# Side-chain swaps in an antibody Fv against a Micromonospora DUF7660 protein

The site on this DUF7660 domain-containing protein from Micromonospora posed a mixed chemical problem. Aromatic and aliphatic side chains lay among arginines and acidic residues, so a binder had to cover nonpolar surface while accommodating charges of both signs.

Target sequence: MAVWRRDAGEAAMAEDDNRPLKRVDSLDDLVTWLRWIADDVARDPDAVENMTTDRYLEACAAYLQDRSRLQKRAGHPLPAQPTWQLLADALHAGCFYE

Starting Fv: VH: EVQLVQSGAEVKKPGSSVKVSCKASGGTFSRSAISWVRQAPGQGLEWMGVINLMLGGADYAQKFQGRVTITADESTSTAYMELSSLRSEDTAVYYCARGFPGLPSGHLDYWGQGTLVTVSS VL: NFMLTQPHSVSESPGKTVTISCTRSSGSIKSKYLQWYQQRPGSAPTTVIYRGSNRPSGVPDRFSGSIDSSSNSASLTISGLKTEDEADYYCQSYDLSTYEWVFGGGTKLTVL

Here is the predicted structure of the unmutated complex.
């Protein structure tokens, strides 16, 4: 979650009704999250932009690079050790990020 | 299906600011990037900037850096573009457009109807 | 920064084929960062080509896009030209150093 979005208010309440978790803070949470993404993709494959493994991996990498740049510019650089939430965000973004 | 509806036309004086809204319906707002593009009368398209809702950040064309601010309210699925210190050459139609999130994603698949902003003395 | 240069206008008869060029002044033109937009008078633009050669749903297959790396240019080709194709056409590419998109100057297509 980007720090500068604190003024978005309760936006997560409208768009998160299908999500299994509010936060990913452990290995077990990440496993649950990944299984949810797989099921979500299977239900609506037309919503997925990156249909091949190579495009998916490139999207994950691009997301991480762009997020790092924008957070550094905002004064909130990513920590040296990745959080479980960062991994969860990147693995989800890989489906749609270009 | 995705639809973008913008706020109505505005007449502004030089030195003032304008804030144009862009309400999205359909699709997943939190997985989108909303770009702003303007077009002066009889002129071409000019890219102003983008807010990437997956990243929670914005990028701006250098020409507008310091004068433009692009924001979004996810609870209302609405993006905003505010342009300050208006001049007569800022008279234009301002479009919002939705694309897939990503920098450098510029694939703009849905466009708003445009908002005419007239800056006159 | 770079510029995208398009011919100011092109014209051709119904049923014929027209090609609109878009030349990038510096840095390599890449299909990943290349779109074409159509704008009819009084209307918002619409996408006709994205990522160099892909058509959005609803865009006829007589619209095609290509890249020529040797001339550092992109082309929009419209075959079987129809009167409704009369519009302004813009290419768009990305500046990786400033993180901003750039439009070409636009091309007015007249169908005679």
């Amino acid at each position: 979650m980007a720090v500068w979005r604190r003024d978005a208010g309760e936006a997560a309440m409208a768009e998160d009704d299908n999500r299994p978790l509010k936060r990913v803070d452990s290995l077990d949470d990440l496993v649950t999250w990944l299984r949810w993404i797989a099921d979500d993709v299977a239900r609506d494959p037309d919503a997925v932009e990156n249909m091949t493994t190579d495009r998916y991996l490139e999207a994950c990498a691009a997301y991480l690079q762009d997020r790092s740049r924008l957070q550094k510019r905002a004064g909130h650089p990513l920590p040296a050790q990745p959080t479980w939430q960062l991994l969860a965000d990147a693995l989800h973004a890989g489906c749609f990020y270009e | 299906e995705v639809q973008l509806v913008q706020s109505g036309a505005e007449v502004k004086k030089p030195g003032s600011s304008v804030k144009v809204s862009c309400k999205a319906s359909g699709g997943t707002f939190s997985r989108s990037a909303i770009s702003w593009v303007r077009q002066a009368p009889g002129q071409g398209l000019e890219w102003m900037g983008v807010i990437n809702l997956m990243l929670g950040g914005a990028d701006y064309a250098q020409k507008f850096q310091g004068r433009v601010t692009i924001t979004a309210d996810e609870s209302t699925s609405t993006a905003y573009m505010e342009l300050s210190s208006l001049r007569s050459e800022d008279t234009a139609v301002y479009y919002c457009a939705r694309g897939f999130p990503g920098l450098p994603s510029g694939h703009l698949d849905y466009w708003g109807q445009g908002t005419l902003v007239t800056v006159s003395s | 920064n770079f510029m995208l240069t398009q011919p100011h206008s092109v014209s051709e008869s119904p049923g014929k084929t027209v090609t609109i060029s878009c030349t990038r002044s510096s840095g390599s033109i890449k299909s990943k960062y290349l779109q074409w937009y159509q704008q009819r008078p009084g209307s918002a633009p619409t996408t006709v080509i994205y990522r160099g050669s892909n058509r959005p749903s609803g865009v006829p297959d007589r619209f095609s896009g290509s890249i020529d790396s040797s001339s550092n240019s992109a082309s929009l080709t419209i075959s079987g030209l129809k009167t409704e194709d009369e519009a302004d056409y813009y290419c768009q590419s990305y500046d990786l150093s400033t993180y901003e998109w750039v439009f070409g100057g636009g091309t007015k297509l007249t169908v005679l």

All structures and effects described here came from a structure prediction model and its rating of the interface, not from measurement. Numbering runs sequentially along each chain, without an antibody scheme. Binder residues are marked heavy or light, and unmarked residues belong to the target. Each variant was compared with its parent, the best design up to that point.

## Heavy L53D and S105L

Heavy L53, in CDR-H2, made a backbone hydrogen bond to target R5, while heavy S105, in CDR-H3, had no consistent partner. With aspartate and leucine in their respective places, the modelled interface deteriorated sharply, and both swaps were dropped. The variant could not be placed reliably, leaving the cause unresolved.

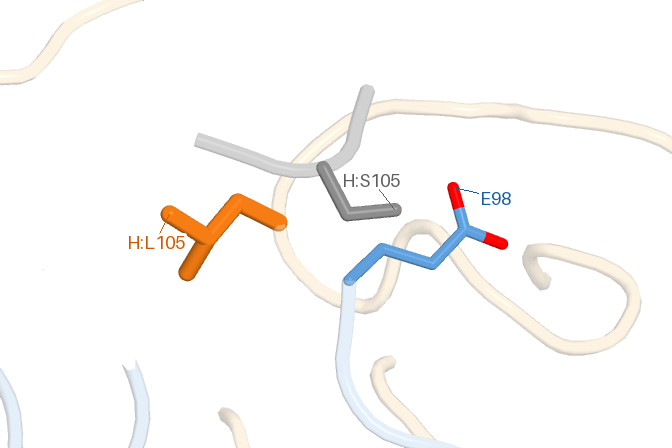
Heavy S105L is overlaid on the parent's pose near target E98, with the old side chain gray, the new one orange and the target blue. Each close-up shows one of several predicted models, with close polar atoms joined by dashes; the text counts only contacts that most of the models share.

## Light Y99G

Light Y99, in CDR-L3, rested against target R69. Glycine made the modelled interface deteriorate, so tyrosine stayed. No dependable pose emerged, although losing an aromatic face beside the arginine was a plausible cost.

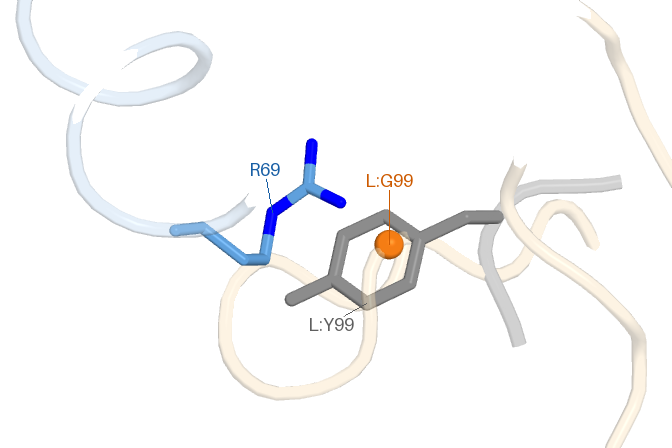
Light Y99G is shown with target R69.

## Heavy F100P and G102S

In CDR-H3, heavy F100 lay against target E49 and E98, and heavy G102 grazed D66, Y97 and E98. When they became proline and serine, the modelled interface improved, and this variant became the parent. Both new residues contacted E98, and heavy M54 gained packing with Y63, F96 and Y97, although polar links to R5 and R73 were lost. Both swaps restrict backbone freedom and may have steadied the loop, but their contributions were not separated.

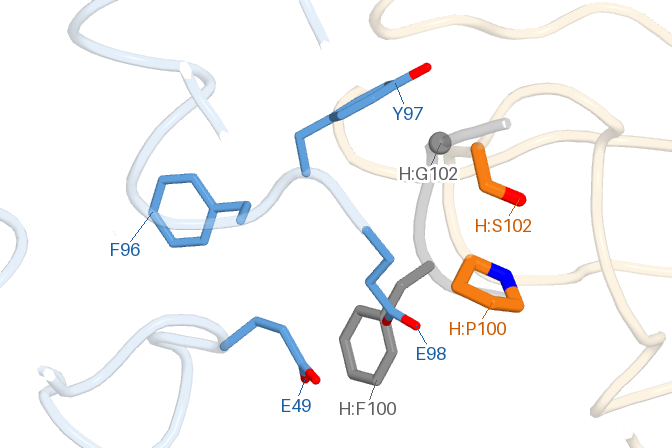
Heavy F100P and G102S are shown with target E49, F96, Y97 and E98.

## Heavy L103K

Heavy L103, in CDR-H3, touched target D66 and R69 and made a backbone hydrogen bond to Y97. Lysine left the modelled interface about the same and was not kept. In a shifted pose it formed a salt bridge with E49, perhaps offsetting the lost leucine contacts.

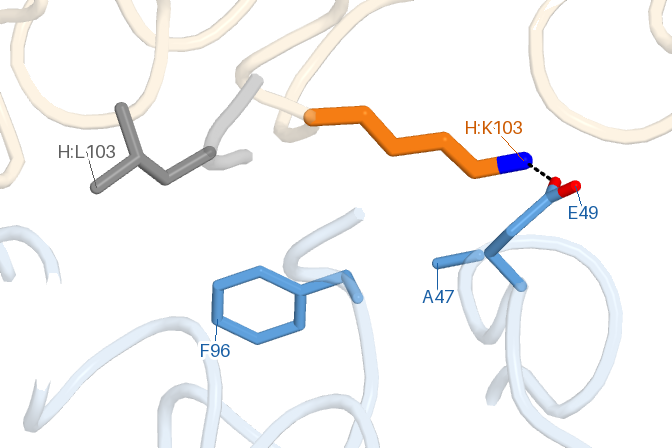
Heavy L103K is shown near target A47, E49 and F96, with the parent overlaid on the new pose.

## Heavy P101L

Heavy P101, in CDR-H3, shared a backbone-to-backbone hydrogen bond with target E98. The modelled interface held level on a swap to leucine, and proline was retained. The binder moved and the leucine settled against F96 and Y97, apparently trading a polar contact for comparable nonpolar packing.

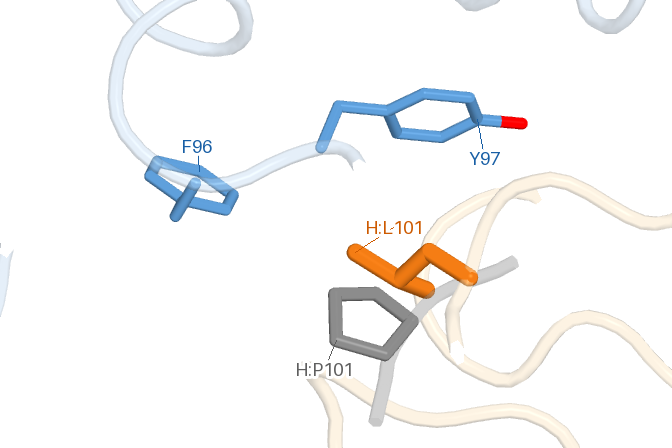
Heavy P101L appears beside target F96 and Y97.

## Heavy R31S

Heavy R31, in CDR-H1, paired with target D40 and leaned on F96. Serine made little difference to the modelled interface and was not adopted. It only brushed A2 and W4, but the binder took a different pose, so these contacts did not explain the tolerance.

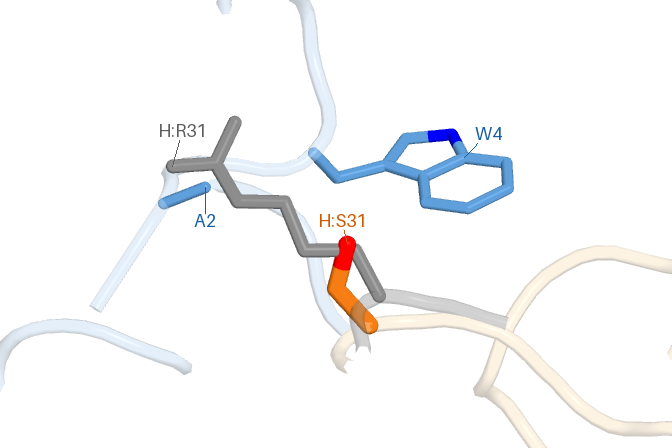
Heavy R31S is shown with target A2 and W4, with the parent superimposed on the new pose.

## Heavy P104E

Heavy P104, in CDR-H3, had no persistent target contact. With glutamate there, the modelled interface improved, and the swap was carried forward. The carboxylate formed salt bridges with R69 and R73, a helical turn apart. This charge pairing probably outweighed the contacts with V3 and Y63 that CDR-H2 and its neighborhood gave up as the pose shifted.

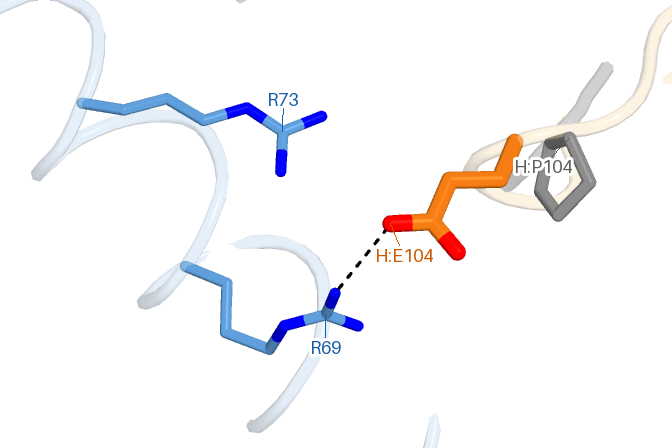
Heavy P104E is drawn with target R69 and R73.

## Heavy M54L and E104D

Heavy M54, in CDR-H2, covered target A93, F96 and Y97 and made backbone hydrogen bonds to R6 and Y63, while heavy E104 bridged R69 and R73. Swapping them for leucine and aspartate left the modelled interface essentially unchanged, and the parent stood. Leucine met Y63, F96 and Y97, whereas aspartate found no stable partner. The shifted pose, with a new hydrogen bond from heavy R31 to H92, may have compensated.

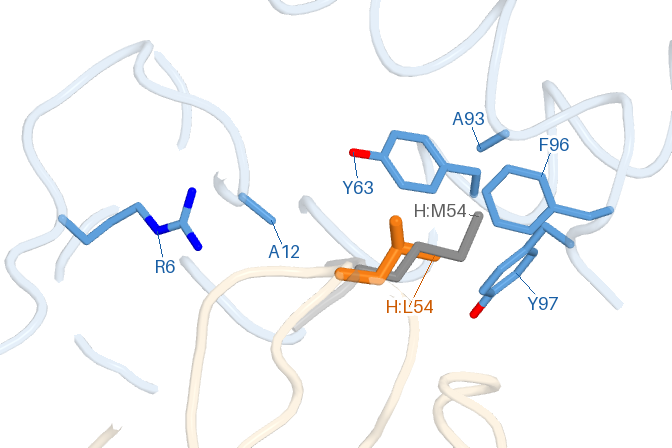
Heavy M54L is shown among target R6, A12, Y63, A93, F96 and Y97.

## Heavy I51V and L103K

Heavy I51, in CDR-H2, touched target W4, and heavy L103 lay across D66, R69 and L70 with a backbone hydrogen bond to Y97. With valine and lysine, the modelled interface deteriorated greatly, and neither was kept. Valine lost steady contact, lysine paired with D66, and the displaced binder lost packing on Y97 and R73. Because lysine alone had been tolerated in an earlier parent, the cost could have come from valine, the combination or the changed background.

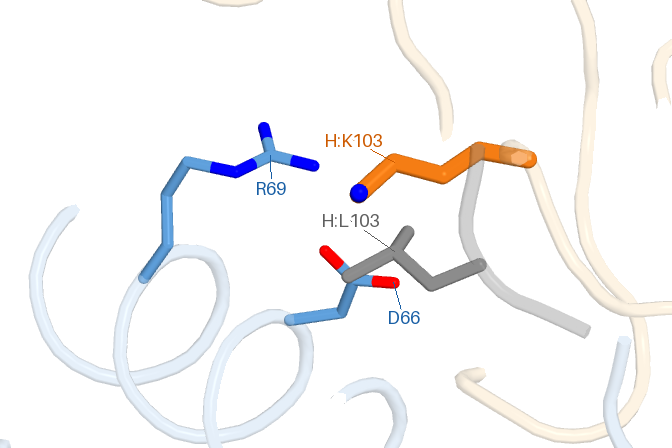
Heavy L103K is shown with target D66 and R69, with the parent laid over the new pose.

## Heavy F29Y and L55Y

Heavy F29, in CDR-H1, scarcely reached target E15. Heavy L55, in CDR-H2, nestled among Y63, D66, R67, L70 and Y97 and made a backbone hydrogen bond to Q71. The modelled interface deteriorated severely when both became tyrosine, and the variant was discarded. Crowding at the enclosed leucine position seemed plausible, but there was no reliable pose and neither swap was tested alone.

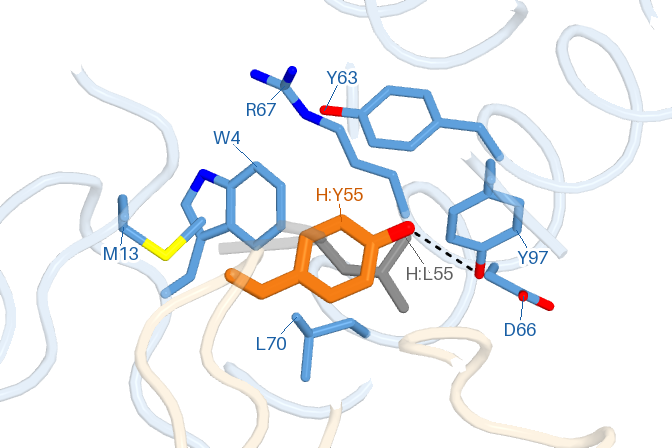
Heavy L55Y is drawn with target W4, M13, Y63, D66, R67, L70 and Y97.

## Light Y99R

In this parent, light Y99 lay against target R73. On a swap to arginine the modelled interface deteriorated, so tyrosine remained. The arginine still touched R73 but brought two positive charges together, and heavy L103 slipped off R69 and L70. Together with the glycine variant, this suggested a preference for a large, uncharged side chain.

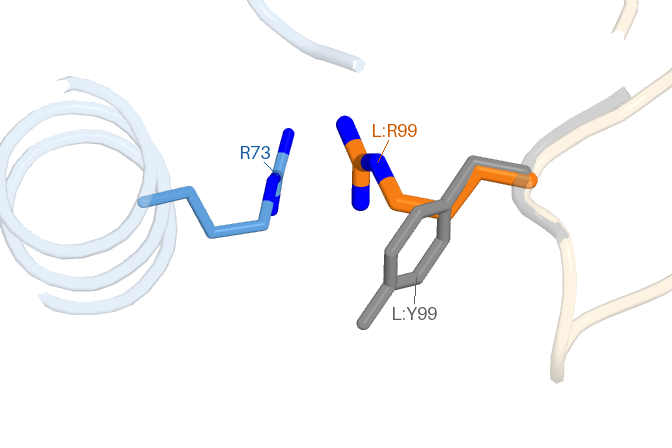
Light Y99R appears beside target R73, with the parent overlaid on the new pose.

## Heavy N52Y

Heavy N52, in CDR-H2, made only glancing contact with target W4 and L70. Tyrosine improved the modelled interface and entered the parent. Its ring packed against L70, and in the adjusted pose heavy S102 reached Y97 and heavy L103 reached R73. Fuller coverage of this nonpolar surface probably outweighed a lost hydrogen bond to R6 and the contact of heavy M54 with F96.

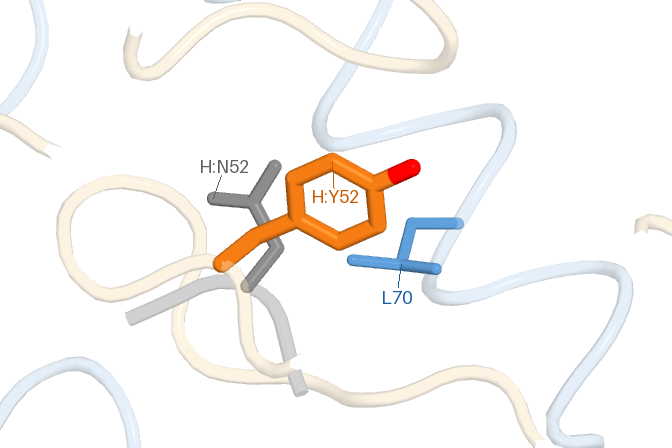
Heavy N52Y is shown with target L70.

## Heavy G56E

Heavy G56, in CDR-H2, skimmed target W4, R5 and A8. The modelled interface was much the same with glutamate, which was not retained. The new residue touched W4, formed salt bridges with R6 and R67 and made a backbone hydrogen bond to Q71. Repulsion from nearby D89 and the cost of desolvating a charge may have cancelled these gains.

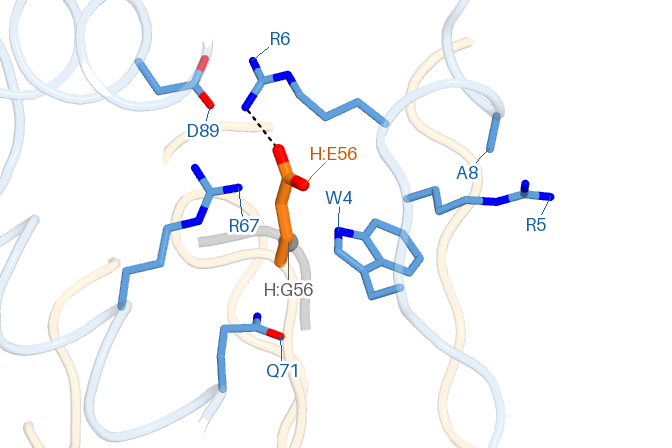
Heavy G56E is shown among target W4, R5, R6, A8, R67, Q71 and D89.

## Heavy P101Y

Heavy P101 now sat against target Y97 and E98. Tyrosine caused the modelled interface to deteriorate sharply and was rejected. It contacted F96 and Y97 and hydrogen-bonded to the F96 backbone, but heavy S102 lost its bond to E98 and heavy L103 left R73. Since leucine had been tolerated in an earlier parent, the bulkier ring may have pushed the loop out of register.

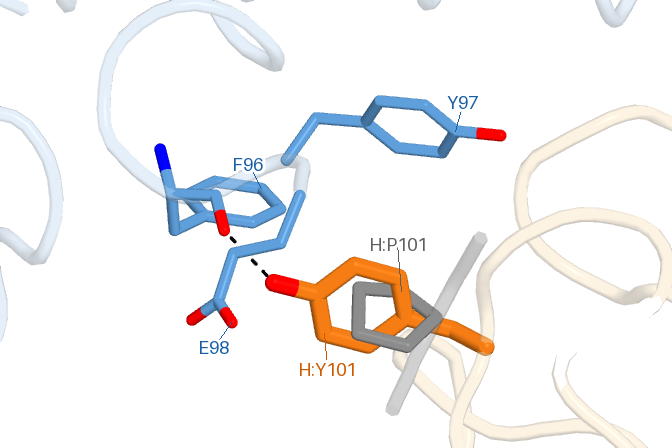
Heavy P101Y is drawn with target F96, Y97 and E98.

## Heavy E104D

Heavy E104 formed a salt bridge with target R73. Shortening it to aspartate had no appreciable effect on the modelled interface, and glutamate stayed. The bridge survived, suggesting that charge mattered more than reach in this setting.

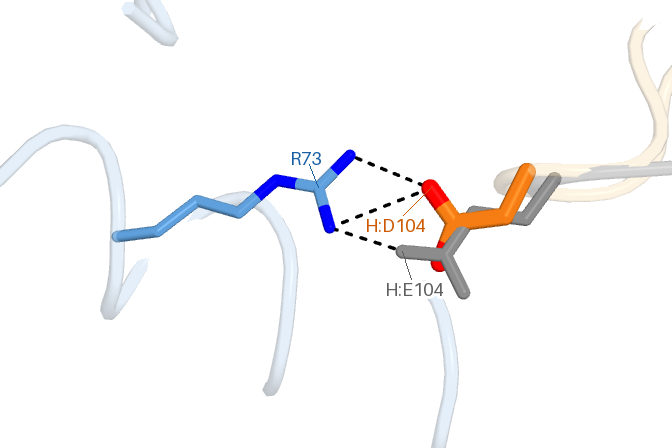
Heavy E104D appears beside target R73.

## Heavy P100N

Heavy P100 rested on target E98. With asparagine, the modelled interface deteriorated greatly, so proline was kept. Asparagine made no lasting contact, and heavy P101 and S102 both came away from Y97, although salt bridges formed elsewhere. The proline ring had probably helped to hold its neighbors in position.

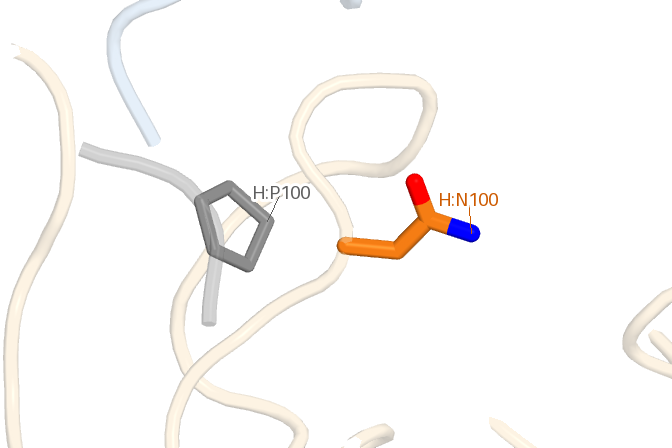
Heavy P100N is shown with the parent overlaid on the new pose and no target residue near enough to draw.

## Heavy M54L

Heavy M54 contacted target A93 and Y97 and made a backbone hydrogen bond to Y63. The modelled interface stayed level with leucine, leaving the parent in place. Leucine packed against Y63, F96 and Y97, and its backbone bonded to R6. Either hydrophobic side chain appeared able to cover this aromatic patch.

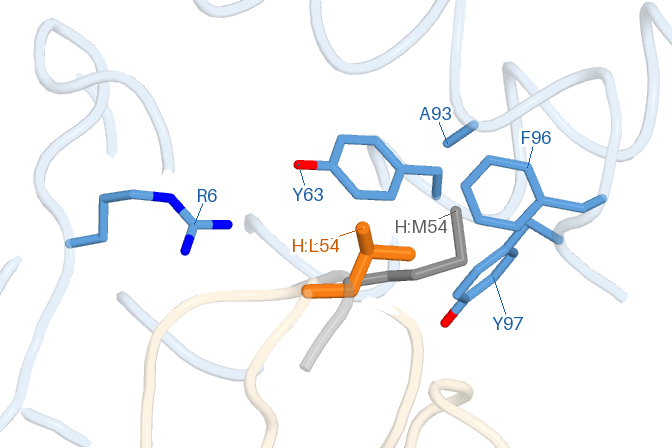
Heavy M54L is shown with target R6, Y63, A93, F96 and Y97.

## Heavy L103Y and E104D

Heavy L103 spanned target D66, R69, L70 and R73, with backbone hydrogen bonds to D66 and Y97, while heavy E104 paired with R73. When they became tyrosine and aspartate, the modelled interface deteriorated, and the pair was dropped. Tyrosine retained only packing with D66, and the shift brought aspartate near that same acidic residue. Aspartate alone had been neutral in this parent, which implicated the tyrosine, by itself or in combination.

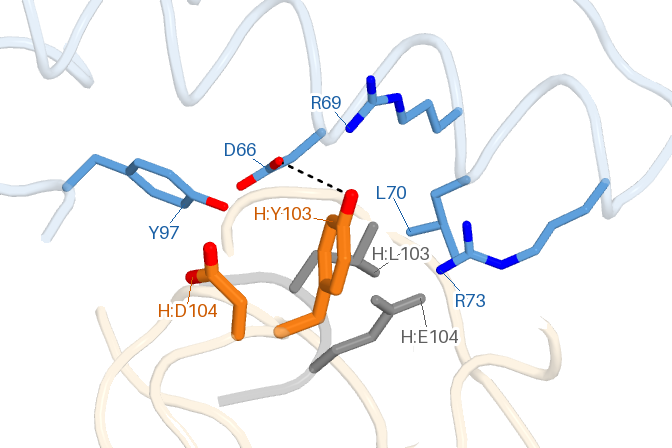
Heavy L103Y and E104D are drawn with target D66, R69, L70, R73 and Y97.

## Heavy N52Y, F100P, G102S and P104E combined

The highest-ranked design was the heavy N52Y variant, which also carried heavy F100P, G102S and P104E. Its modelled interface was greatly improved over the start and was predicted with confidence.

Final Fv: VH: EVQLVQSGAEVKKPGSSVKVSCKASGGTFSRSAISWVRQAPGQGLEWMGVIYLMLGGADYAQKFQGRVTITADESTSTAYMELSSLRSEDTAVYYCARGPPSLESGHLDYWGQGTLVTVSS VL: NFMLTQPHSVSESPGKTVTISCTRSSGSIKSKYLQWYQQRPGSAPTTVIYRGSNRPSGVPDRFSGSIDSSSNSASLTISGLKTEDEADYYCQSYDLSTYEWVFGGGTKLTVL

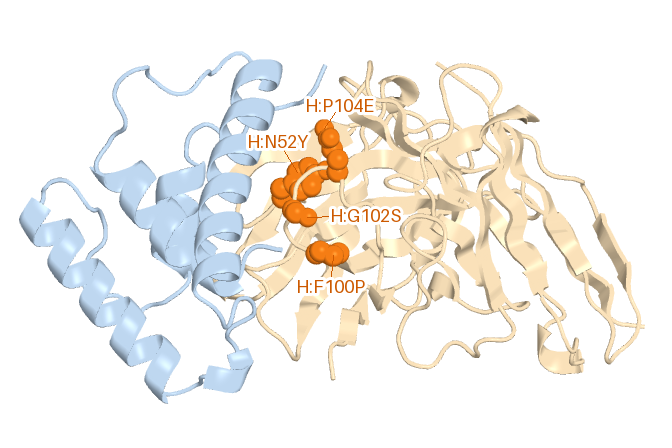
The whole final complex is shown with the target pale blue, the binder pale orange and side chains that differ from the start as orange spheres.

## What the predictions favored

The predictions favored an interface carried mainly by CDR-H2 and CDR-H3. Heavy Y52, M54 and L55 covered the surface formed by target Y63, L70, A93 and Y97. An aromatic ring suited heavy 52, and methionine or leucine served at heavy 54. Leucines at heavy 55 and 103 packed along the helix bearing D66 and L70, although neither was shown to be indispensable. Near Y97 and E98, the preferred loop held compact residues: proline at heavy 100 and 101 and serine at heavy 102. Target R73 was best met by an acid at heavy 104 and tyrosine at light 99.

The predictions disfavored asparagine at heavy 100, tyrosine at heavy 101, and glycine or arginine at light 99. Tyrosine at heavy 55 or 103 and the pairs heavy L53D with S105L and heavy I51V with L103K also warranted caution, though only on the evidence of double swaps. Extra salt bridges did not by themselves raise predicted binding, and added charge appeared most useful where it faced opposite charges without a like charge nearby.